Q: The target is NGG1p interacting factor NIF3 from Pseudomonadota, and the binder is a small designed protein of two helices.
Target sequence: MGKNETSRYQVVCYVPESHTESVKQAMFAAGAGQFNGYSHCCWQTRGTAQFMPDESANPYIGHQHERSQLTEIKLEIYCDRHCLAEVVQAMKISHPYEVPAFGVFAMVEVD
Starting binder sequence: GSMSKSEFRAKLKFFKRAARNARRKLKKAKKRRGSKRSKRIIKIVYKILKKYSKKDLRMLEKMLRQ

Predicted complex (target, then binder):
């Protein structure tokens, strides 16, 4: 094990506040948030998301060439490699946007 | 609260769009070949989304009738 494979990942996504609980529950059901004898483990931060649509955008919120901002929750949830695909799928399905903002970060094991 | 009618209509439109996106993504996921585990998880995700979508829609409909 551990030849060049990461065993754990942190999945980070940004969710409108109204859908944060359903996204968390979907990710937990897919196996995320299991850590050291605890379940439903999650870190979340309320913050301000900002963007400026250009001429080619069809914005959900705001107008082209105008800076927009909204309150979103940043979710950070661990998951093991074996459930990563299902966790990301659950996150995408449950997310209110068609194309959610997210990232997946490999965790380096440290003895 | 004192949410204006225009703010409320925008919120309802957002929730309806979110529900349409979820249905499309679930349909796509069900067509995919997958393990027993993956298929079970998709069913659970469907139940979760149905629960939360139903709660949200009931709340918004109640507010519109005021």
């Amino acid at each position: 094990m551990g030849k060049n494979e990461t065993s754990r990942y942190q999945v980070v996504c940004y969710v409108p506040e109204s859908h944060t609980e359903s996204v968390k529950q979907a990710m937990f059901a897919a196996g995320a948030g299991q850590f050291n004898g605890y379940s439903h483990c999650c870190w979340q931060t309320r913050g301000t998301a900002q963007f400026m649509p250009d001429e080619s955008a069809n914005p959900y919120i705001g107008h082209q060439h105008e800076r927009s901002q909204l309150t979103e929750i940043k979710l950070e949830i661990y998951c093991d490699r074996h459930c990563l695909a299902e966790v990301v799928q659950a996150m995408k399905i449950s997310h209110p946007y068609e194309v959610p903002a997210f990232g997946v970060f490999a965790m380096v094991e440290v003895d | 609260g004192s949410m204006s009618k225009s703010e409320f209509r925008a919120k309802l439109k957002f929730f309806k769009r979110a529900a349409r996106n979820a249905r499309r993504k679930l349909k796509k996921a069900k067509k995919r070949r997958g393990s027993k585990r993956s298929k079970r998880i998709i069913k659970i995700v469907y139940k979760i989304l149905k629960k939360y979508s139903k709660k949200d829609l009931r709340m918004l409909e109640k507010m519109l009738r005021q």
What are the structures and outcomes based on?

A: All of them are computed: a model predicts each complex, and its confidence in the interface stands in for binding, which nobody has measured here.

Q: The first round is A22Q, on the binder's helix 1. How does it change binding to the target?

A: It boosts predicted binding, by a large margin, so Q22 joins the working design. A22 sits at the edge of the interface, only just reaching the target's I93. Q22's side chain hydrogen-bonds to the backbone of the target's S94 and rests against that residue. Nearby, the binder's N21 gains contact with Y97 and A29 with I93, while L49 loses I93. The likely reason is that glutamine is long and polar enough to satisfy exposed backbone, which alanine's methyl group cannot do.

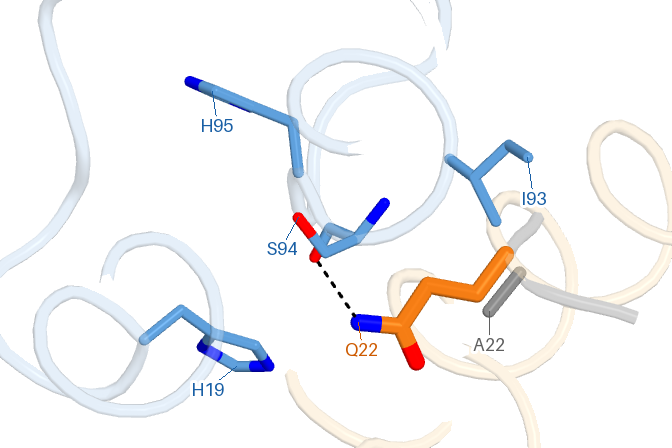
Close-up of A22Q, with the old side chain in gray, the new one in orange and the target's H19, I93, S94 and H95 in blue. Here and below, any dashes link polar atoms that lie close in one sampled model; the discussion ignores those that don't recur across predictions.

Q: Next is A18G, one helical turn before Q22. Which describes the variant better: a stronger binder than the working design, or a weaker one?

A: A weaker one, by a large predicted margin, so A18 stays. In the working design A18 lies against the target's P96. G18 has no side chain to put there, though its backbone hydrogen-bonds to the target's Y60. The neighbourhood shifts too: the binder's F14 leaves H19 and P96 for I61 and L70, and its backbone also bonds to Y60, while F15 loses S18. Losing the small nonpolar contact with proline probably hurts, and glycine also makes a helix more flexible.

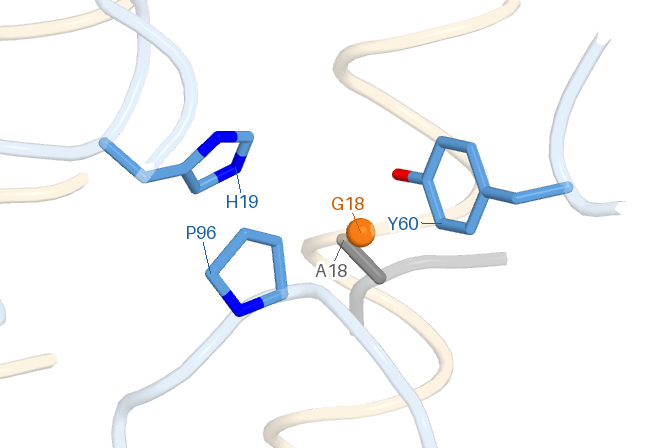
Close-up of A18G, with the target's H19, Y60 and P96.

Q: This round pairs S2G, in the loose start of the chain, with D56N, near the end of helix 2. Does the double variant bind the target less well than the working design?

A: No, it is predicted to bind better, and both mutations are carried forward. The contacts say little about why. Residue 2 touches nothing on the target before or after, and residue 56 stays at the fringe of the target's S18 and H19 as either aspartate or asparagine. The one gain is elsewhere, where the binder's L49 meets I93 again. D56N removes a negative charge beside the target, which may help, but the two mutations are not tested apart.

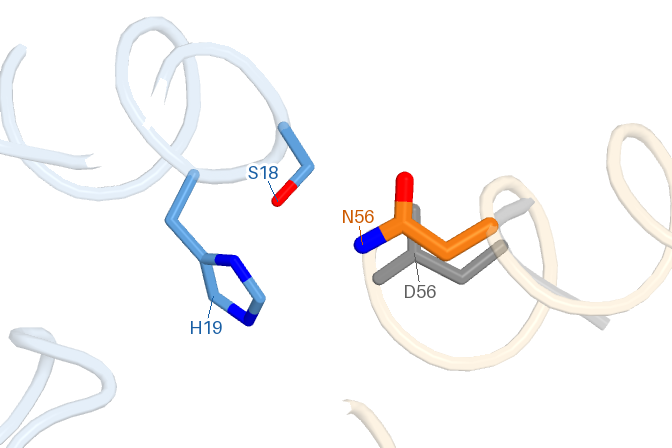
Close-up of D56N, with the target's S18 and H19.

Q: I42L is on helix 2. Is it harmful or helpful to the complex with the target?

A: Neither; the prediction is roughly neutral, and I42 stays. The isoleucine grazes the target's Q89, and leucine grazes Q89 and I93. Around it, the binder's V45 loses A90 and I93, and L49 loses I93, yet the prediction registers no clear cost. Leucine and isoleucine are equally nonpolar and the same size, so a small effect at such a marginal position is unsurprising.

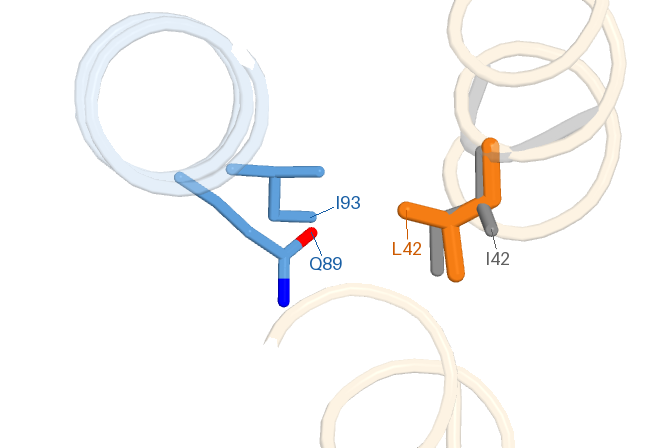
Close-up of I42L, with the target's Q89 and I93.

Q: R9E reverses a charge early in helix 1. Would it be a gain or a loss for binding to the target?

A: Neither one, by the prediction, so R9 is kept. Neither the arginine nor the glutamate has a steady contact with the target. Even a full charge reversal seems to matter little this far from the interface.

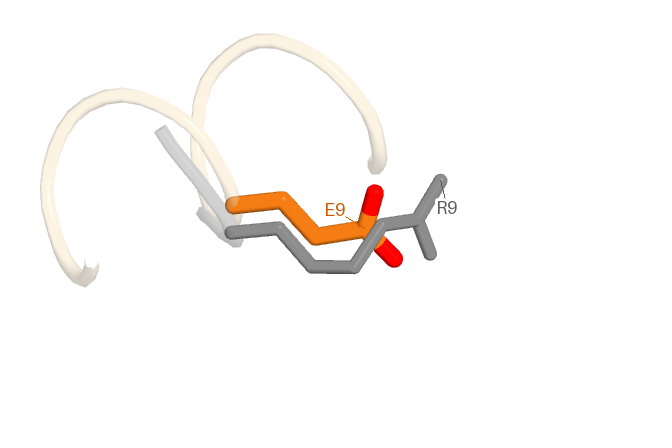
Close-up of R9E, where no target residue is near enough to be drawn.

Q: Now F8Y/V45I, with residue 8 on helix 1 and residue 45 on helix 2. How does the pair change binding?

A: It leaves predicted binding about as it is, and neither mutation is kept. Residue 8 has no steady target contact in either form. V45 sits against the target's A26, A90 and I93; I45 keeps A90 and I93 but loses A26. Meanwhile the binder's N56 gains a side-chain hydrogen bond to the backbone of S18. Isoleucine is as nonpolar as valine, so it probably suits the same greasy patch without improving on it.

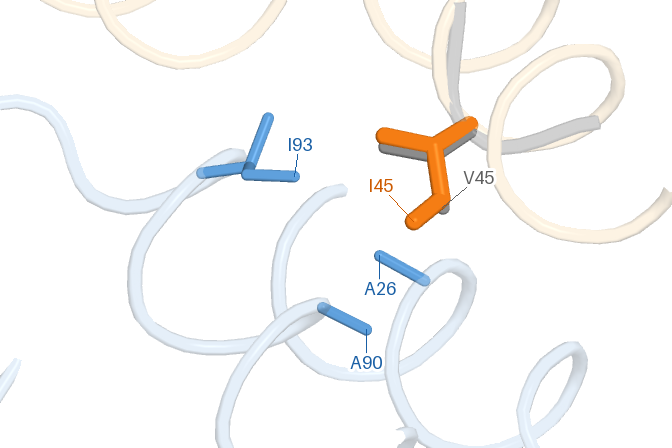
Close-up of V45I, with the target's A26, A90 and I93.

Q: I48V trims a side chain on helix 2. Which is it: a stronger binder than the working design, or a weaker one?

A: A weaker one, by a plain predicted margin, so I48 stays. Both residues lie against the target's S22 and Q25, so the direct contacts look unchanged. The visible loss is next door, where the binder's L49 no longer reaches I93. Valine is one carbon shorter than isoleucine and probably fills this part of the interface less well.

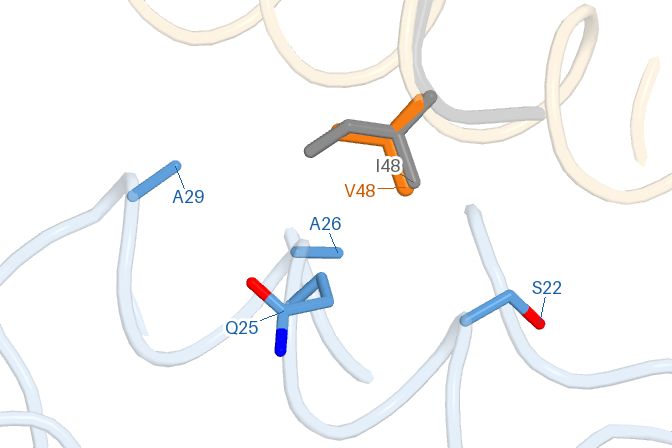
Close-up of I48V, with the target's S22, Q25, A26 and A29.

Q: N21I replaces a polar residue on helix 1 with a greasy one. Does the variant bind the target less well?

A: No, it is predicted to bind just as well, though not better, so N21 remains. N21's side chain hydrogen-bonds to the backbone of the target's P96 and touches Y97 and E98. I21 gives up the bond but keeps both neighbours. The binder's K25 gains E98, while Q22 loses its packing against S94 and V45 loses A90. Isoleucine's larger nonpolar surface may make up for the missing hydrogen bond.

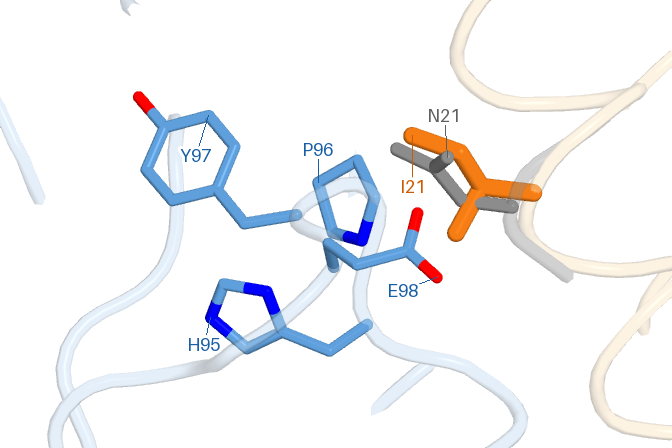
Close-up of N21I, with the target's H95, P96, Y97 and E98.

Q: A18K/R37L changes both helices: a lysine on helix 1 and a leucine on helix 2. Is the pair harmful or helpful?

A: Harmful, by a large predicted margin, and neither is kept. The model cannot place this variant with confidence, so its new contacts cannot be read. What is at stake is clear from the working design: A18 lies against the target's P96, while R37 forms a salt bridge with E86 and hydrogen-bonds to the backbone of A30. Leucine, being uncharged, can make neither of those polar contacts, and lysine puts a long charged chain where a small nonpolar one sat. How the harm divides between them is unknown.

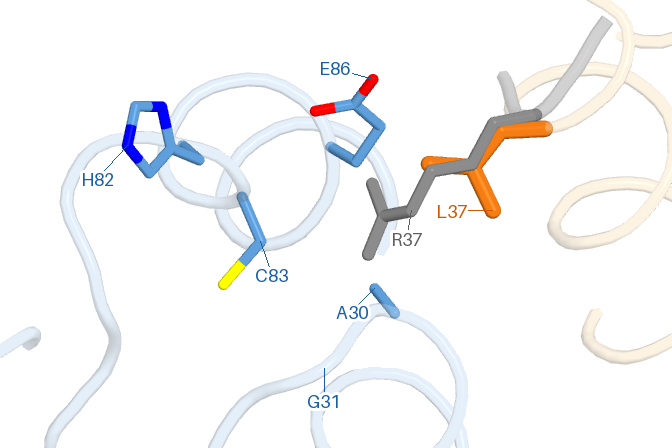
Close-up of R37L, with the target's A30, G31, H82, C83 and E86.

Q: N21A/Q22R/I48M changes two neighbours on helix 1 and one residue on helix 2. Would the trio be a gain or a loss?

A: A loss, and a large one by the prediction, so all three are dropped. A21 loses the hydrogen bond to the backbone of P96 and only skims the target's P96, Y97 and E98. R22 does well on paper: it keeps the bond to the backbone of S94, adds one to S22 and reaches H19. M48 trades S22 for A26 and keeps Q25, while the binder's V45 loses A90. Alanine's small side chain offers little in place of asparagine's contacts, but the trio cannot show which mutation does the damage.

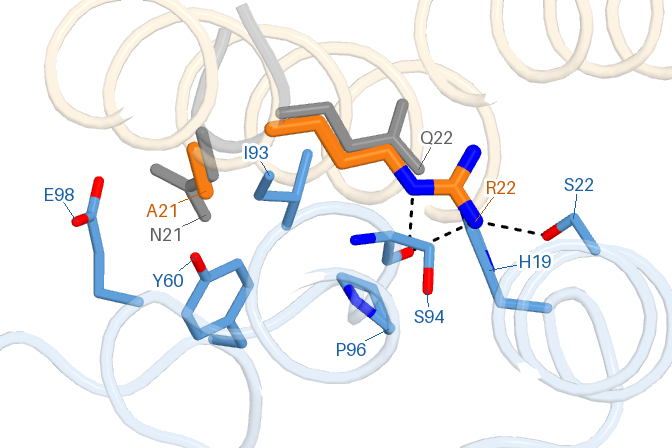
Close-up of N21A and Q22R, with the target's H19, S22, Y60, I93, S94, P96 and E98.

Q: F15L/S38M/S53H touches helix 1 once and helix 2 twice. How does it change binding?

A: It boosts predicted binding, by a plain margin, and all three mutations enter the working design. L15 gives up most of F15's contact with the target's S18 and H19. M38 goes the other way: serine hardly met E86 and Q89, whereas methionine lies against A85, E86 and Q89. Residue 53 has no steady target contact in either form. The binder's F14 also gains Y97, K25 gains E98, and R37 packs more closely on E86. Methionine's long nonpolar chain is a plausible source of the gain, though the three are not separated.

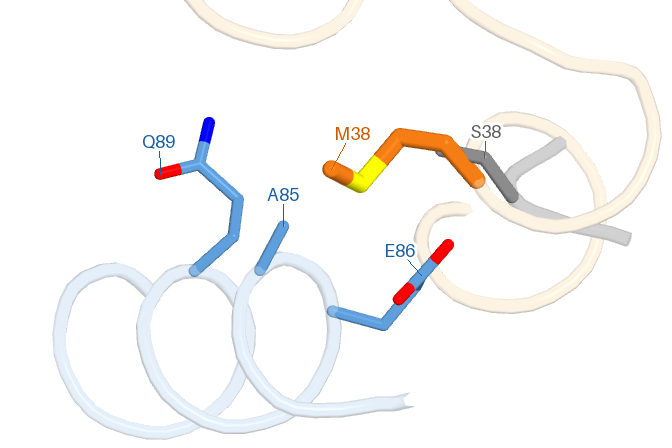
Close-up of S38M, with the target's A85, E86 and Q89.

Q: R24Y/K25P/M38V alters two adjacent residues on helix 1 and the new methionine on helix 2. Which is the variant: stronger than the working design, or weaker?

A: Weaker, by a large predicted margin, so R24, K25 and M38 stay. Again the model gives no trustworthy placement, so only the old contacts can be described. R24 forms a salt bridge with the target's E98. K25's side chain hydrogen-bonds to the backbone of K92, H95 and Y97, and M38 covers A85, E86 and Q89. Proline is a likely culprit because it disrupts helices, but tyrosine also removes a charge partner for E98, and the effects are not isolated.

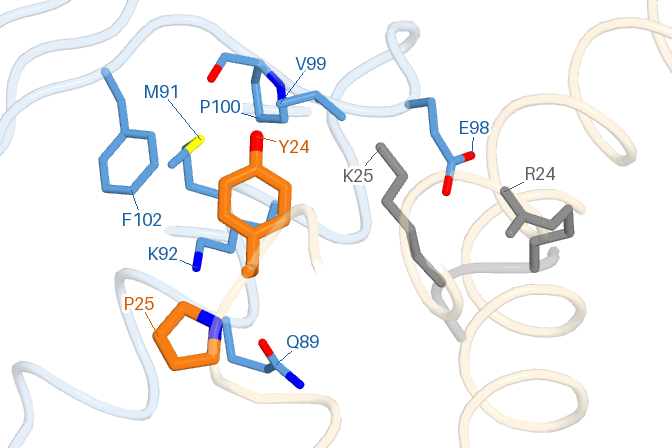
Close-up of R24Y and K25P, with the variant laid onto the earlier design's pose and the target's Q89, M91, K92, E98, V99, P100 and F102.

Q: K25L tests that lysine alone. Does the variant bind the target less well than the working design?

A: Yes, less well, by a plain predicted margin, so K25 is kept. L25 retains only the contact with the target's I93. Gone are the hydrogen bonds to the backbone of K92, H95 and Y97, along with the packing on K92 and E98. The binder's N21 and Q22 lose contacts too, while R17 gains a hydrogen bond to the backbone of P59. Leucine is nonpolar and cannot replace lysine's hydrogen bonds, which probably explains the drop.

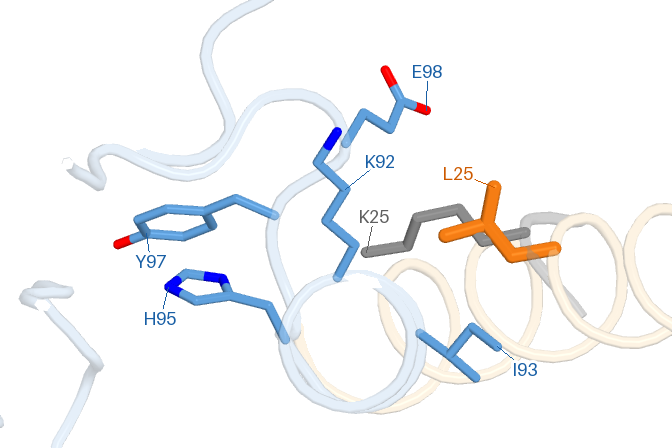
Close-up of K25L, with the target's K92, I93, H95, Y97 and E98.

Q: N21I returns, now with I44A on helix 2. Is the pair harmful or helpful?

A: Neither; it is predicted to be roughly neutral, and the working design stands. I21 loses the hydrogen bond to the backbone of P96 and the contact with Y97, keeping only the target's E98. Residue 44 just brushes A29 as isoleucine or alanine, and the binder's M38 loses A85. As before, isoleucine's nonpolar bulk may offset what asparagine gave.

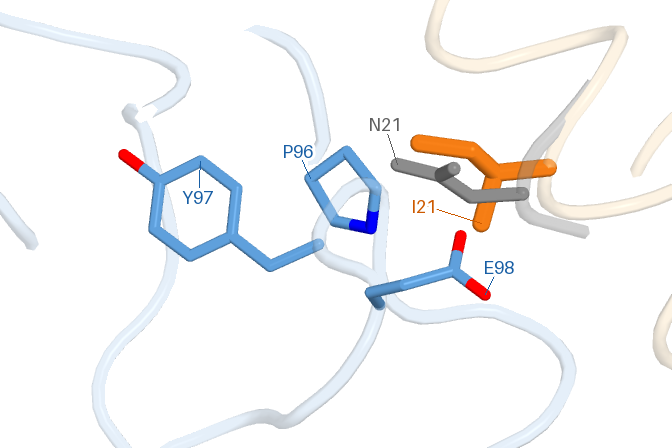
Close-up of N21I, tested with I44A, with the target's P96, Y97 and E98.

Q: K13A/R32K takes one residue on helix 1 and one in the loop between the helices. A gain or a loss?

A: Neither one, by the prediction, and neither mutation is carried forward. Residue 13 has no steady target contact before or after. R32 only skims the target's Q89, and K32 lets even that go. Lysine keeps the positive charge, and with so little contact at either site, a small effect makes sense.

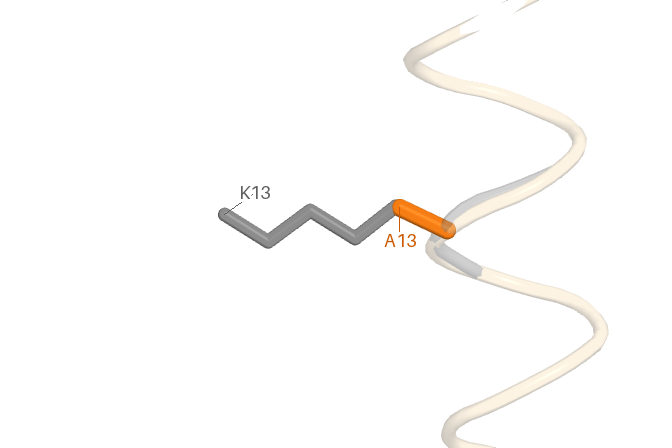
Close-up of K13A, where no target residue is near enough to be drawn.

Q: N21I/R32K/I44A combines mutations already seen. How does the trio change binding?

A: It leaves predicted binding about as it is, so the working design is unchanged. I21 again keeps only the target's E98, K32 loses the faint touch on Q89, A44 still grazes A29, and the binder's M38 loses A85. The three seem as tolerable together as in their earlier pairings, probably because two of the sites hardly meet the target.

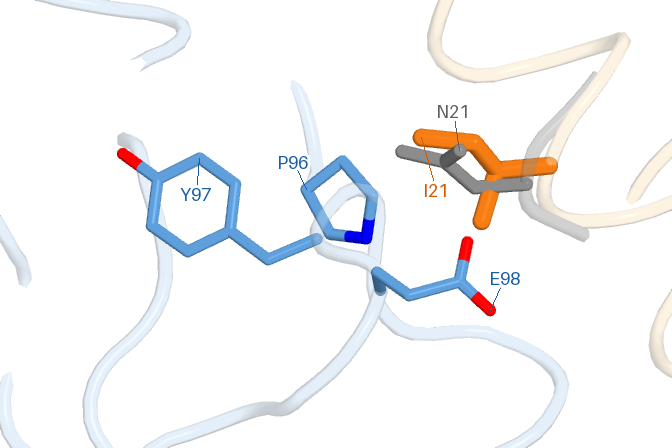
Close-up of N21I, tested with R32K and I44A, with the target's P96, Y97 and E98.

Q: Which design is the best overall, then?

A: The one that took on F15L/S38M/S53H, which also carries A22Q and S2G/D56N. It is predicted to bind far better than the starting design.
Best binder sequence: GGMSKSEFRAKLKFLKRAARNQRRKLKKAKKRRGSKRMKRIIKIVYKILKKYHKKNLRMLEKMLRQ

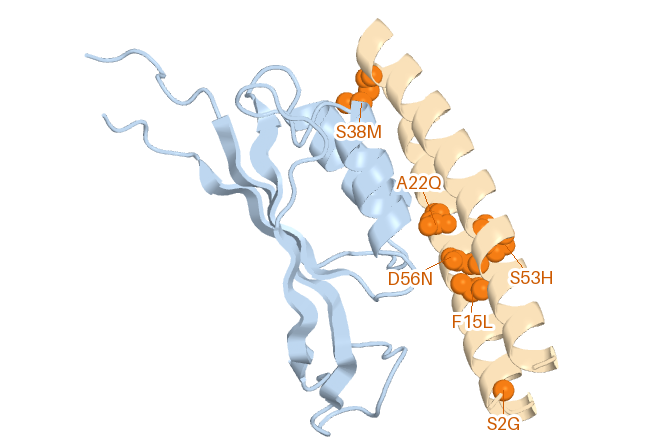
The whole final complex, with the target in pale blue, the binder in pale orange and the side chains that differ from the start as orange spheres.

Q: What does this target want from a binder?

A: The predictions favor two helices that combine nonpolar packing with well-placed polar groups. On helix 1, F14 offers an aromatic face to the target's P16, H19, Y60, P96 and Y97, though it is never mutated. Position 18 wants something small but not absent: glycine is much weaker, and lysine fails in a pair. Position 22 favors a side chain that can hydrogen-bond to the backbone of S94, as glutamine does. Position 25 wants lysine for the backbone of K92, H95 and Y97; leucine alone weakens binding.

Charge matters as well. R24 faces E98 and R37 faces E86, both acidic, and the variants that remove either arginine do badly, though always alongside other mutations.

On helix 2, nonpolar side chains suit positions 45, 48 and 49, near A26, A90, I93 and the helix bearing S22 and Q25. Position 48 prefers isoleucine to valine, while 45 accepts either. A long nonpolar residue at 38 looks useful, with the doubt that methionine arrived in company.

Position 21 is forgiving of isoleucine, but alanine there appears only in a losing trio. Positions 9, 42 and 44 tolerate change, so they offer little leverage. The things to avoid are emptying the contact at P96, giving up K25's hydrogen bonds, leaving E86 or E98 without a positive partner, and putting proline within the helix that carries K25.